Client: My target is onchocystatin, from Ascaridoidea: MHTATKGLSVLIVYWLSAQMASAEGMVGGWREQSVDDKDLKELSWRAMKGINEQSNDMYHLMPIKLLAAKSQVVAGMQYELEILVGQSQCRKNELSSEDVNAENCQEKKGGRRQIYVVTVWQKPWENFEQFTIKAIKEAS

My starting nanobody is: QLQLVESGGGLVQAGGSLRLSCTASGSTAIMGWFRQGPGKEREFVAYIIVSGGETYYADSVKGRFTISRDNAKNTLYLQMNSLKSEDTAVYYCAAVRGLSSLDLVWGKGTRVTVSS

Modelled complex:
Amino acid sequence: MHTATKGLSVLIVYWLSAQMASAEGMVGGWREQSVDDKDLKELSWRAMKGINEQSNDMYHLMPIKLLAAKSQVVAGMQYELEILVGQSQCRKNELSSEDVNAENCQEKKGGRRQIYVVTVWQKPWENFEQFTIKAIKEAS
Amino acid sequence: QLQLVESGGGLVQAGGSLRLSCTASGSTAIMGWFRQGPGKEREFVAYIIVSGGETYYADSVKGRFTISRDNAKNTLYLQMNSLKSEDTAVYYCAAVRGLSSLDLVWGKGTRVTVSS
Repeated sequence: MHTATKGLSVLIVYWLSAQMASAEGMVGGWREQSVDDKDLKELSWRAMKGINEQSNDMYHLMPIKLLAAKSQVVAGMQYELEILVGQSQCRKNELSSEDVNAENCQEKKGGRRQIYVVTVWQKPWENFEQFTIKAIKEAS
Repeated sequence: QLQLVESGGGLVQAGGSLRLSCTASGSTAIMGWFRQGPGKEREFVAYIIVSGGETYYADSVKGRFTISRDNAKNTLYLQMNSLKSEDTAVYYCAAVRGLSSLDLVWGKGTRVTVSS
């Protein structure tokens, strides 16, 4: 559990740097984002493609709740999402991954849940977006 | 339907200053400036996150250019100081409407010429 131990101290530094963002040429720190943000909820659904491709589960996994989100200004934008992910009622052999969304799939009763930490790097001017699963944690 | 209108381009001598403006017709989450010099590909200059004001600059303009925004006027600015002949380009405003959106909208550009 050592890999992210620098995150808290770095977040405090980045947060203070963001408060001083009027200073020219500074790279912005991590900024906390609202878990109710519609665009970030949509981003968590886009993240599921990679998660489901790596999963051997017979059910499509789906986001249940966005638990945390933060963003950072880099060459492009970097986001980190903490997503409560659960099994859906949609079976992989009955519904293609392109049709997995909030309208077509509901969470499976009694299904397994896990917390995924996903990083996303976007450069809109290159039409570029890259997802990386950073961690998978117990939901409780 | 988001539209971006740039202004403020012109002819300026090396060492001079110029301020570009870009007015957006609707809400934006990220706005930025790009430029295309003669015979070159379009390159990143600077961008700003609307909600928090965080900024990022290309190395070639760092310390000379300042990006800023007037939220009430929905207007993006680029203050260009210590201009060099290599800053000659068409400058484009660009924006996305929401965080994490890849749908980039471009303005038509404003020409900046820096004479030696």

How does it sit?

Consultant: The structures and binding effects here are all inferred by computation rather than observed. Numbering runs sequentially along each chain, without an antibody scheme.

The binder's Tyr47, Ile49 and Tyr56 gather around the target's Val73 to Met77 stretch, and its Glu54 forms a salt bridge with target Arg31. Binder Phe34, Val96, Leu102 and Leu104 cover the target's Pro124 and Trp125, while the backbone of binder Ser100 hydrogen-bonds to target Arg46, Tyr79 and Gln122. This design is our first incumbent, the best so far, on which mutations are made.

Client: True or false: with G98E and L104Y, the nanobody no longer binds as well as the incumbent.

Consultant: True, it is predicted to bind less well. Gly98 only grazes target Asp39, while Leu104 rests on target Pro124 and Trp125. The variant has no reliable pose. Either larger side chain might crowd the interface, but their effects can't be separated.

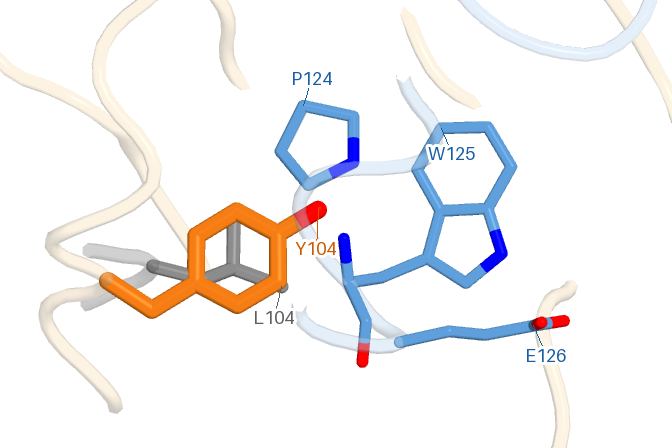
L104Y, with the old side chain gray, the new one orange, and target Pro124, Trp125 and Glu126 blue. These views use one predicted model apiece and draw its polar contacts as dashes; the text follows the consensus of the predictions, so the two can differ.

Client: Would I30F be a gain or a loss for binding?

Consultant: A predicted loss. Ile30 lies against target Met77, and with phenylalanine the binder can't be placed confidently. Both are hydrophobic, so the ring's size or shape may be the difficulty.

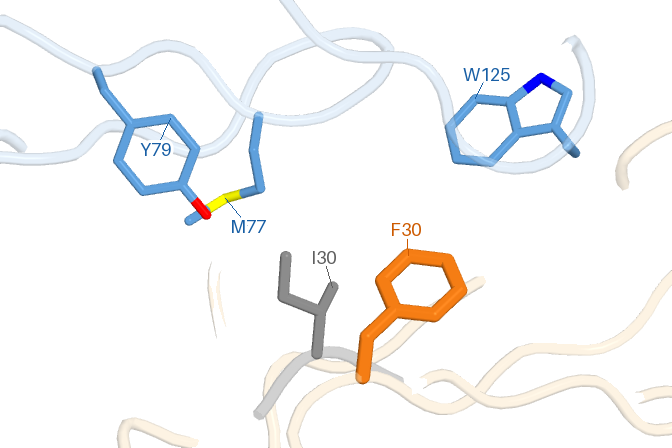
I30F beside target Met77, Tyr79 and Trp125.

Client: My colleague thinks S100D with L104A binds more poorly than the incumbent. Is that so?

Consultant: Yes, the predictions agree. Ser100's side chain hydrogen-bonds to the backbone of target Asp39 and touches target Leu43 and Tyr79. The new contacts are uncertain. Aspartate could repel Asp39, or alanine could leave the target's Pro124 and Trp125 poorly covered.

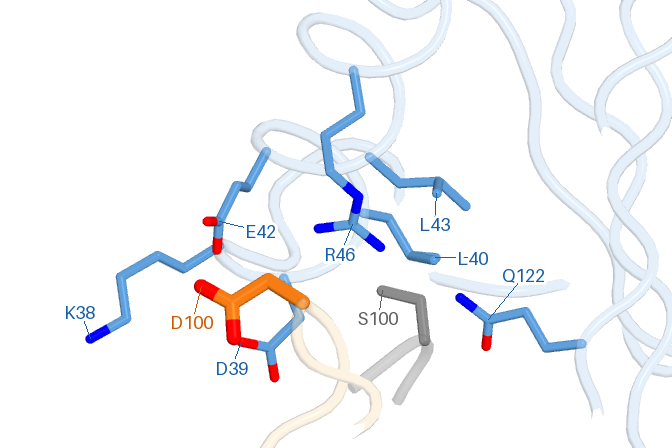
S100D laid onto the earlier pose, near target Asp39, Leu43, Arg46 and Gln122.

Client: True or false: Y47L weakens binding.

Consultant: True, as modelled. Tyr47 contacts target Val73, Gly76 and Trp125, and hydrogen-bonds to the target backbone at Val74 and Gly76. Leucine's side chain can't make such bonds, which may be why no dependable pose emerges.

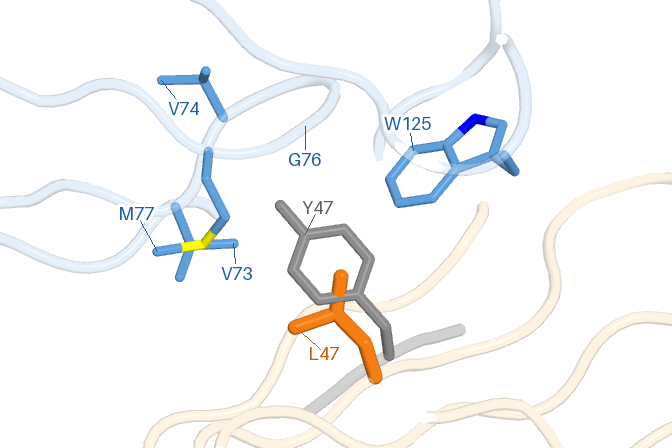
Y47L with target Val73, Val74, Gly76 and Trp125.

Client: Is Y56K a gain or a loss?

Consultant: A computed loss. Tyr56 lies across target Val73, Val74 and Ala75. Lysine's placement is unresolved, but this nonpolar patch probably suits a broad ring better than a flexible, charged chain.

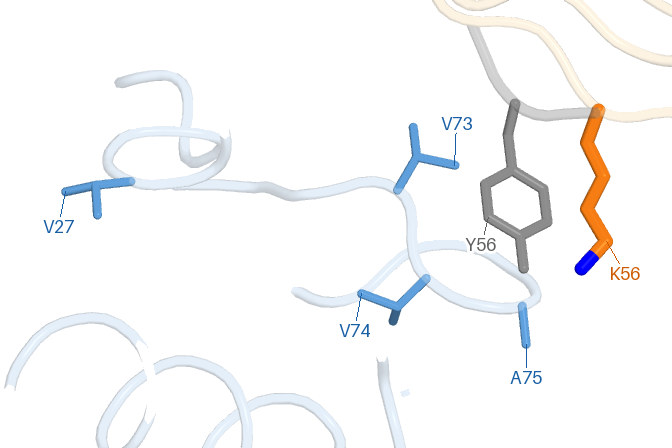
Y56K beside target Val73, Val74 and Ala75.

Client: My colleague expects poorer binding from G53D with S101D. Your opinion?

Consultant: Poorer is the prediction. Gly53 has no steady target contact, and Ser101 just brushes target Gln122 and Pro124. The variant lacks a trustworthy pose, and those sparse contacts don't explain why.

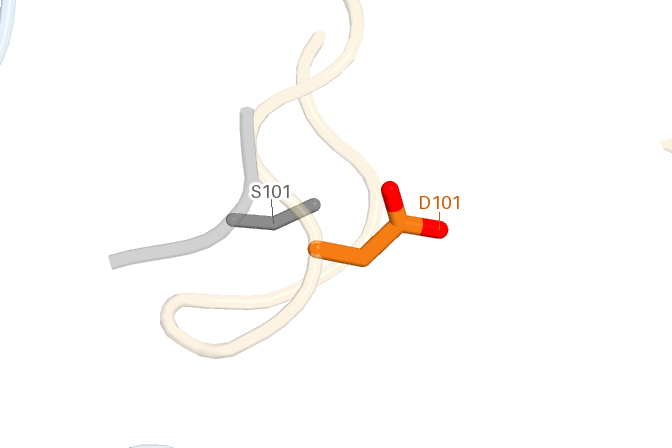
S101D laid onto the earlier pose, with no target residue close enough to draw.

Client: True or false: Y47R with L102W falls short of the incumbent.

Consultant: True, weaker binding is expected. Tyr47 bonds to the target's loop backbone, and Leu102 nestles against target Gln122, Pro124 and Glu129. With no firm pose for the pair, I can only suggest that arginine disturbs those bonds or tryptophan is too bulky.

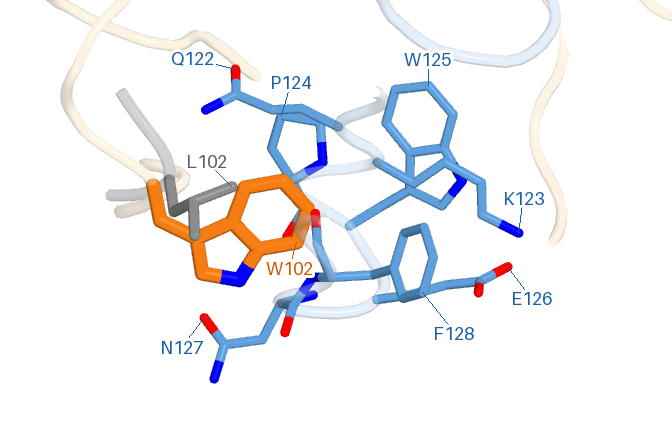
L102W laid onto the earlier pose, near target Gln122, Pro124 and Trp125.

Client: Would G52E help or hurt?

Consultant: It is predicted to hurt. Gly52 skims target Arg31, so a salt bridge might seem possible, yet no convincing pose results. Perhaps this binder loop needs glycine's small size or flexibility.

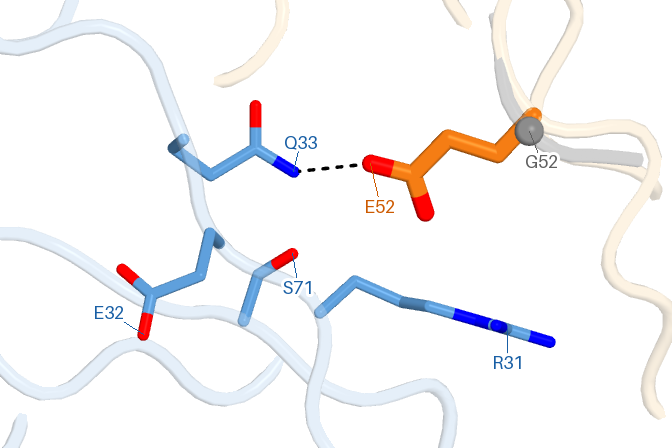
G52E near target Arg31, Glu32, Gln33 and Ser71.

Client: Does S100G bind more poorly, as my colleague suspects?

Consultant: No, it is predicted to bind more strongly, and becomes the incumbent. Serine's bond to target Asp39 and its packing against target Leu43 and Tyr79 disappear, but the backbone bonds to target Arg46, Tyr79 and Gln122 remain. The pose shifts, suggesting that glycine lets the loop settle more comfortably around them.

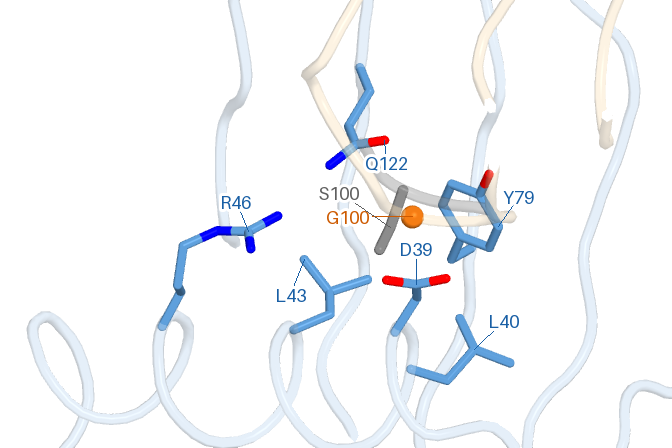
S100G among target Asp39, Leu43, Arg46, Tyr79 and Gln122.

Client: True or false: adding E54Y and S101M leaves binding weaker.

Consultant: True, by prediction. Tyr54 touches target Gly28, Arg31 and Val73, but gives up the salt bridge. Met101 leans on target Asp39, which serine scarcely reaches. Binder Ile30 also loses target Met77, and binder Trp106 loses target Trp125. The missing charge pair is a plausible cause, though neither mutation is isolated.

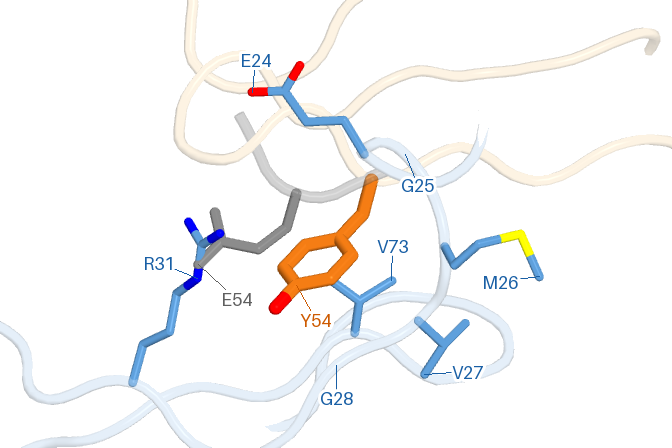
E54Y near target Gly28, Arg31 and Val73.

Client: Would E54D be a gain or a loss?

Consultant: Neither; computed binding is about the same. Aspartate is one carbon shorter but retains the salt bridge to target Arg31 and the contact with target Val73. The incumbent keeps Glu54.

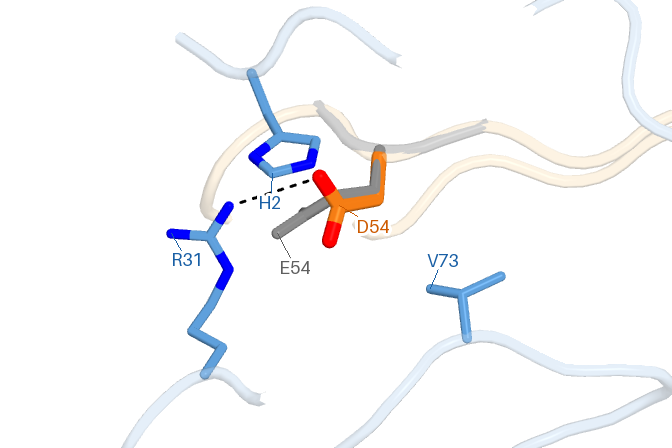
E54D with target Arg31 and Val73, the old binder laid onto the new pose.

Client: My colleague thinks L102H binds less well. Do you agree?

Consultant: Yes, going by the predictions. Leu102 fits against target Gln122, Pro124 and Glu129, whereas histidine gives no settled pose. The proline ring and its neighbours' carbon chains may prefer an aliphatic partner to a polar ring.

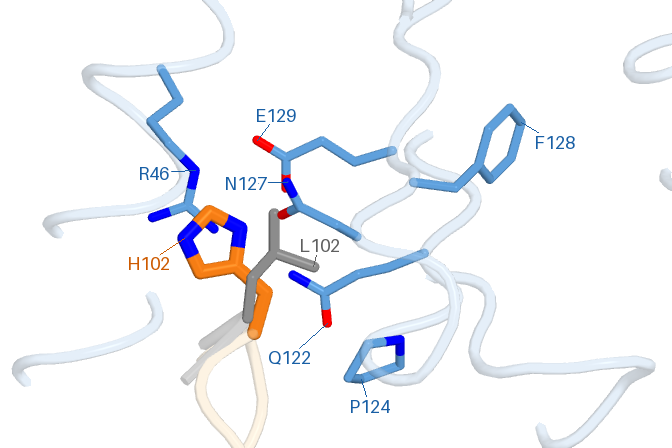
L102H beside target Gln122, Pro124 and Glu129.

Client: True or false: with Y47H, the nanobody no longer binds as well.

Consultant: False; it is now predicted to bind better, and Y47H joins S100G in the incumbent. Histidine keeps the bonds to the target backbone at Val74 and Gly76, and the packing against Val73 and Gly76. It relinquishes target Met77 and Trp125, while binder Phe44 picks up that tryptophan. Given leucine's result, hydrogen bonding seems to matter more here than bulk.

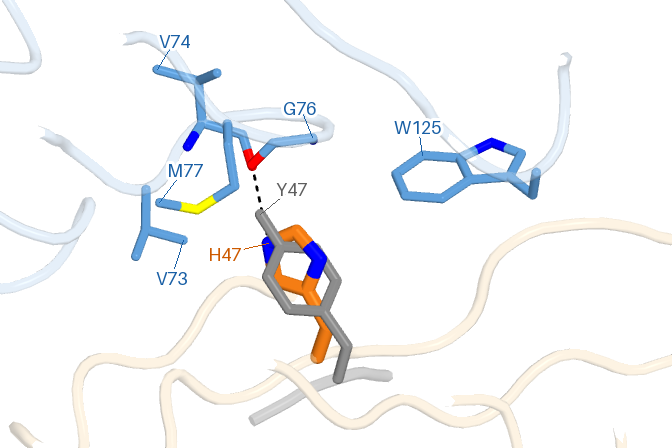
Y47H with target Val73, Val74, Gly76, Met77 and Trp125.

Client: Gain or loss for V96D?

Consultant: A large predicted loss. Val96 sits against target Pro124, and the variant can't be positioned with confidence. Aspartate's short side chain may trap its charge in nonpolar surroundings.

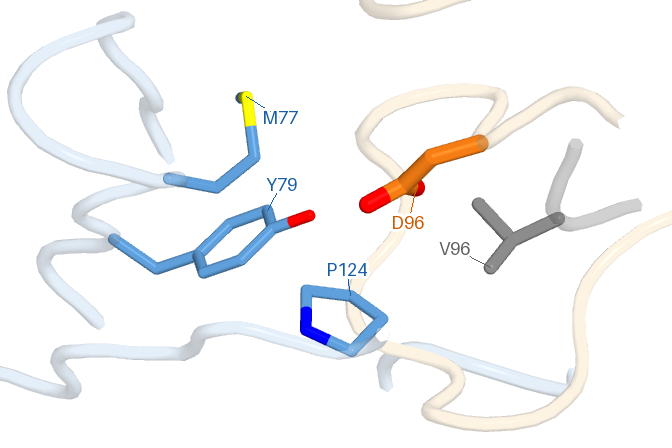
V96D near target Met77, Tyr79 and Pro124.

Client: Is E54D with L104V a poorer binder, as my colleague believes?

Consultant: No, its modelled binding is stronger, and both mutations carry forward. Asp54 preserves the bridge to target Arg31, and Val104 still meets target Pro124 and Trp125. Binder Ile30, Ala94 and Val96 gain contact with that tryptophan, while binder Phe44 loses it. E54D alone is neutral on an earlier incumbent, so the smaller valine probably helps, perhaps by letting Trp125 sit closer.

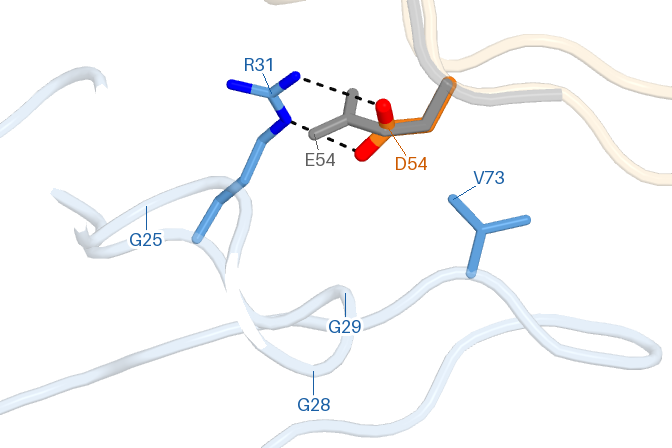
E54D beside target Gly28, Arg31 and Val73.

Client: True or false: V96E binds less well than this incumbent.

Consultant: False; it is computed to bind better and takes over. Glu96 keeps valine's contact with target Pro124 but drops target Trp125, so the contacts don't explain the gain. Glutamate may carry its charge farther toward water than aspartate can, although the two are tried on different incumbents.

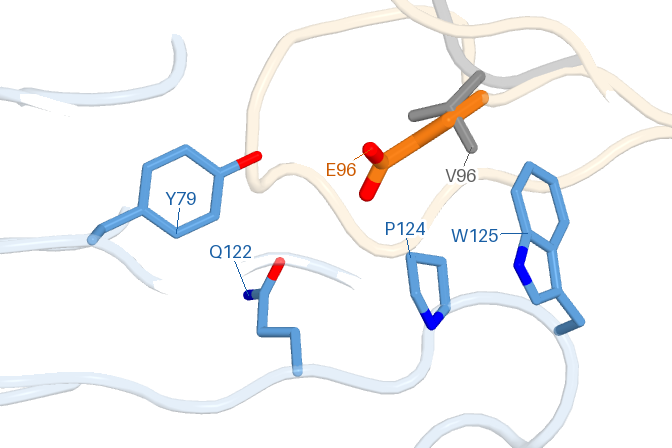
V96E among target Tyr79, Gln122, Pro124 and Trp125.

Client: Would E96L be a gain or a loss?

Consultant: A loss in predicted binding. Both side chains touch target Pro124, but binder Ser101 loses its contact with target Asp39. Hydrophobicity alone apparently isn't what this position needs.

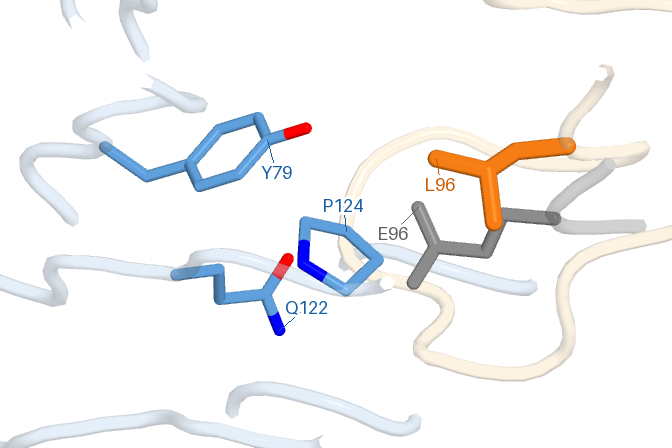
E96L beside target Tyr79, Gln122 and Pro124.

Client: My colleague thinks D54W binds more poorly. What is your view?

Consultant: Yes, far more poorly, as predicted. Tryptophan lies against target Val27 and Arg31, but forfeits the salt bridge and the contact with target Val73. Binder Ser101 also parts from target Asp39. Packing against the arginine seems a poor substitute for pairing with its charge.

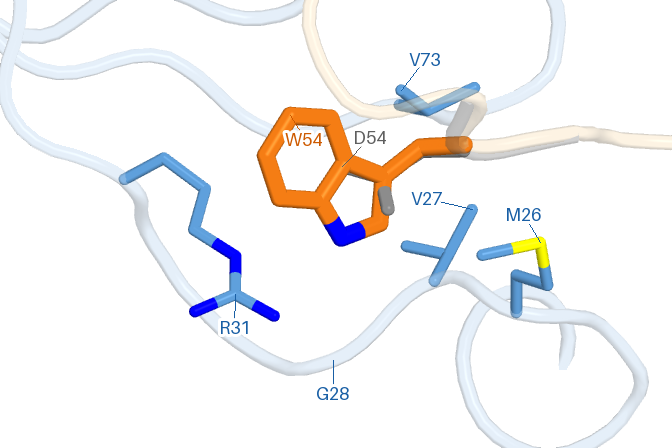
D54W with target Val27, Arg31 and Val73, the old binder laid onto the new pose.

Client: Which design is best overall?

Consultant: The one carrying Y47H, E54D, V96E, S100G and L104V. It is predicted to bind far better than the start, with a confidently modelled interface.

Its sequence is: QLQLVESGGGLVQAGGSLRLSCTASGSTAIMGWFRQGPGKEREFVAHIIVSGGDTYYADSVKGRFTISRDNAKNTLYLQMNSLKSEDTAVYYCAAERGLGSLDVVWGKGTRVTVSS

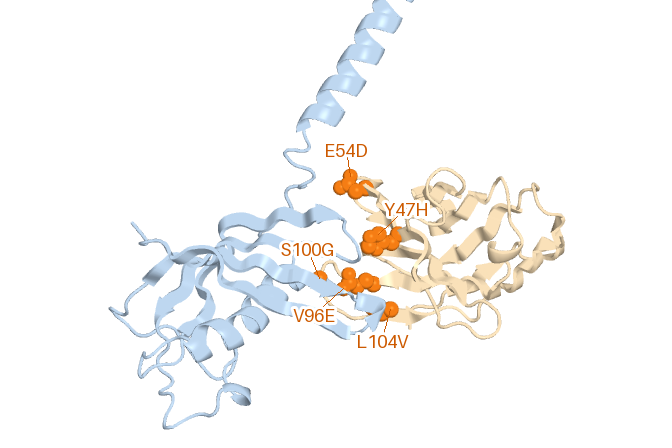
The whole final complex, with the target pale blue, the binder pale orange and side chains that differ from the start as orange spheres.

Client: So what does this target want from a binder?

Consultant: Along the target's Val73 to Met77 stretch, the predictions favor a compact hydrogen-bonding ring at binder position 47, supported by Ile30, Ile49 and Tyr56. Opposite target Arg31, they favor either acidic residue at 54. At 100 they prefer glycine, whose backbone bonds to target Arg46, Tyr79 and Gln122. Around target Pro124 and Trp125, they favor modest aliphatic side chains, the binder's Leu102 and probably Val104, with glutamate at 96.

They disfavor aromatics at 54, aspartate or leucine at 96, leucine at 47, lysine at 56, histidine at 102, phenylalanine at 30 and glutamate at 52. Broadly, they favor preserving the hydrogen bonds to and from backbone and the salt bridge, with little added bulk around them.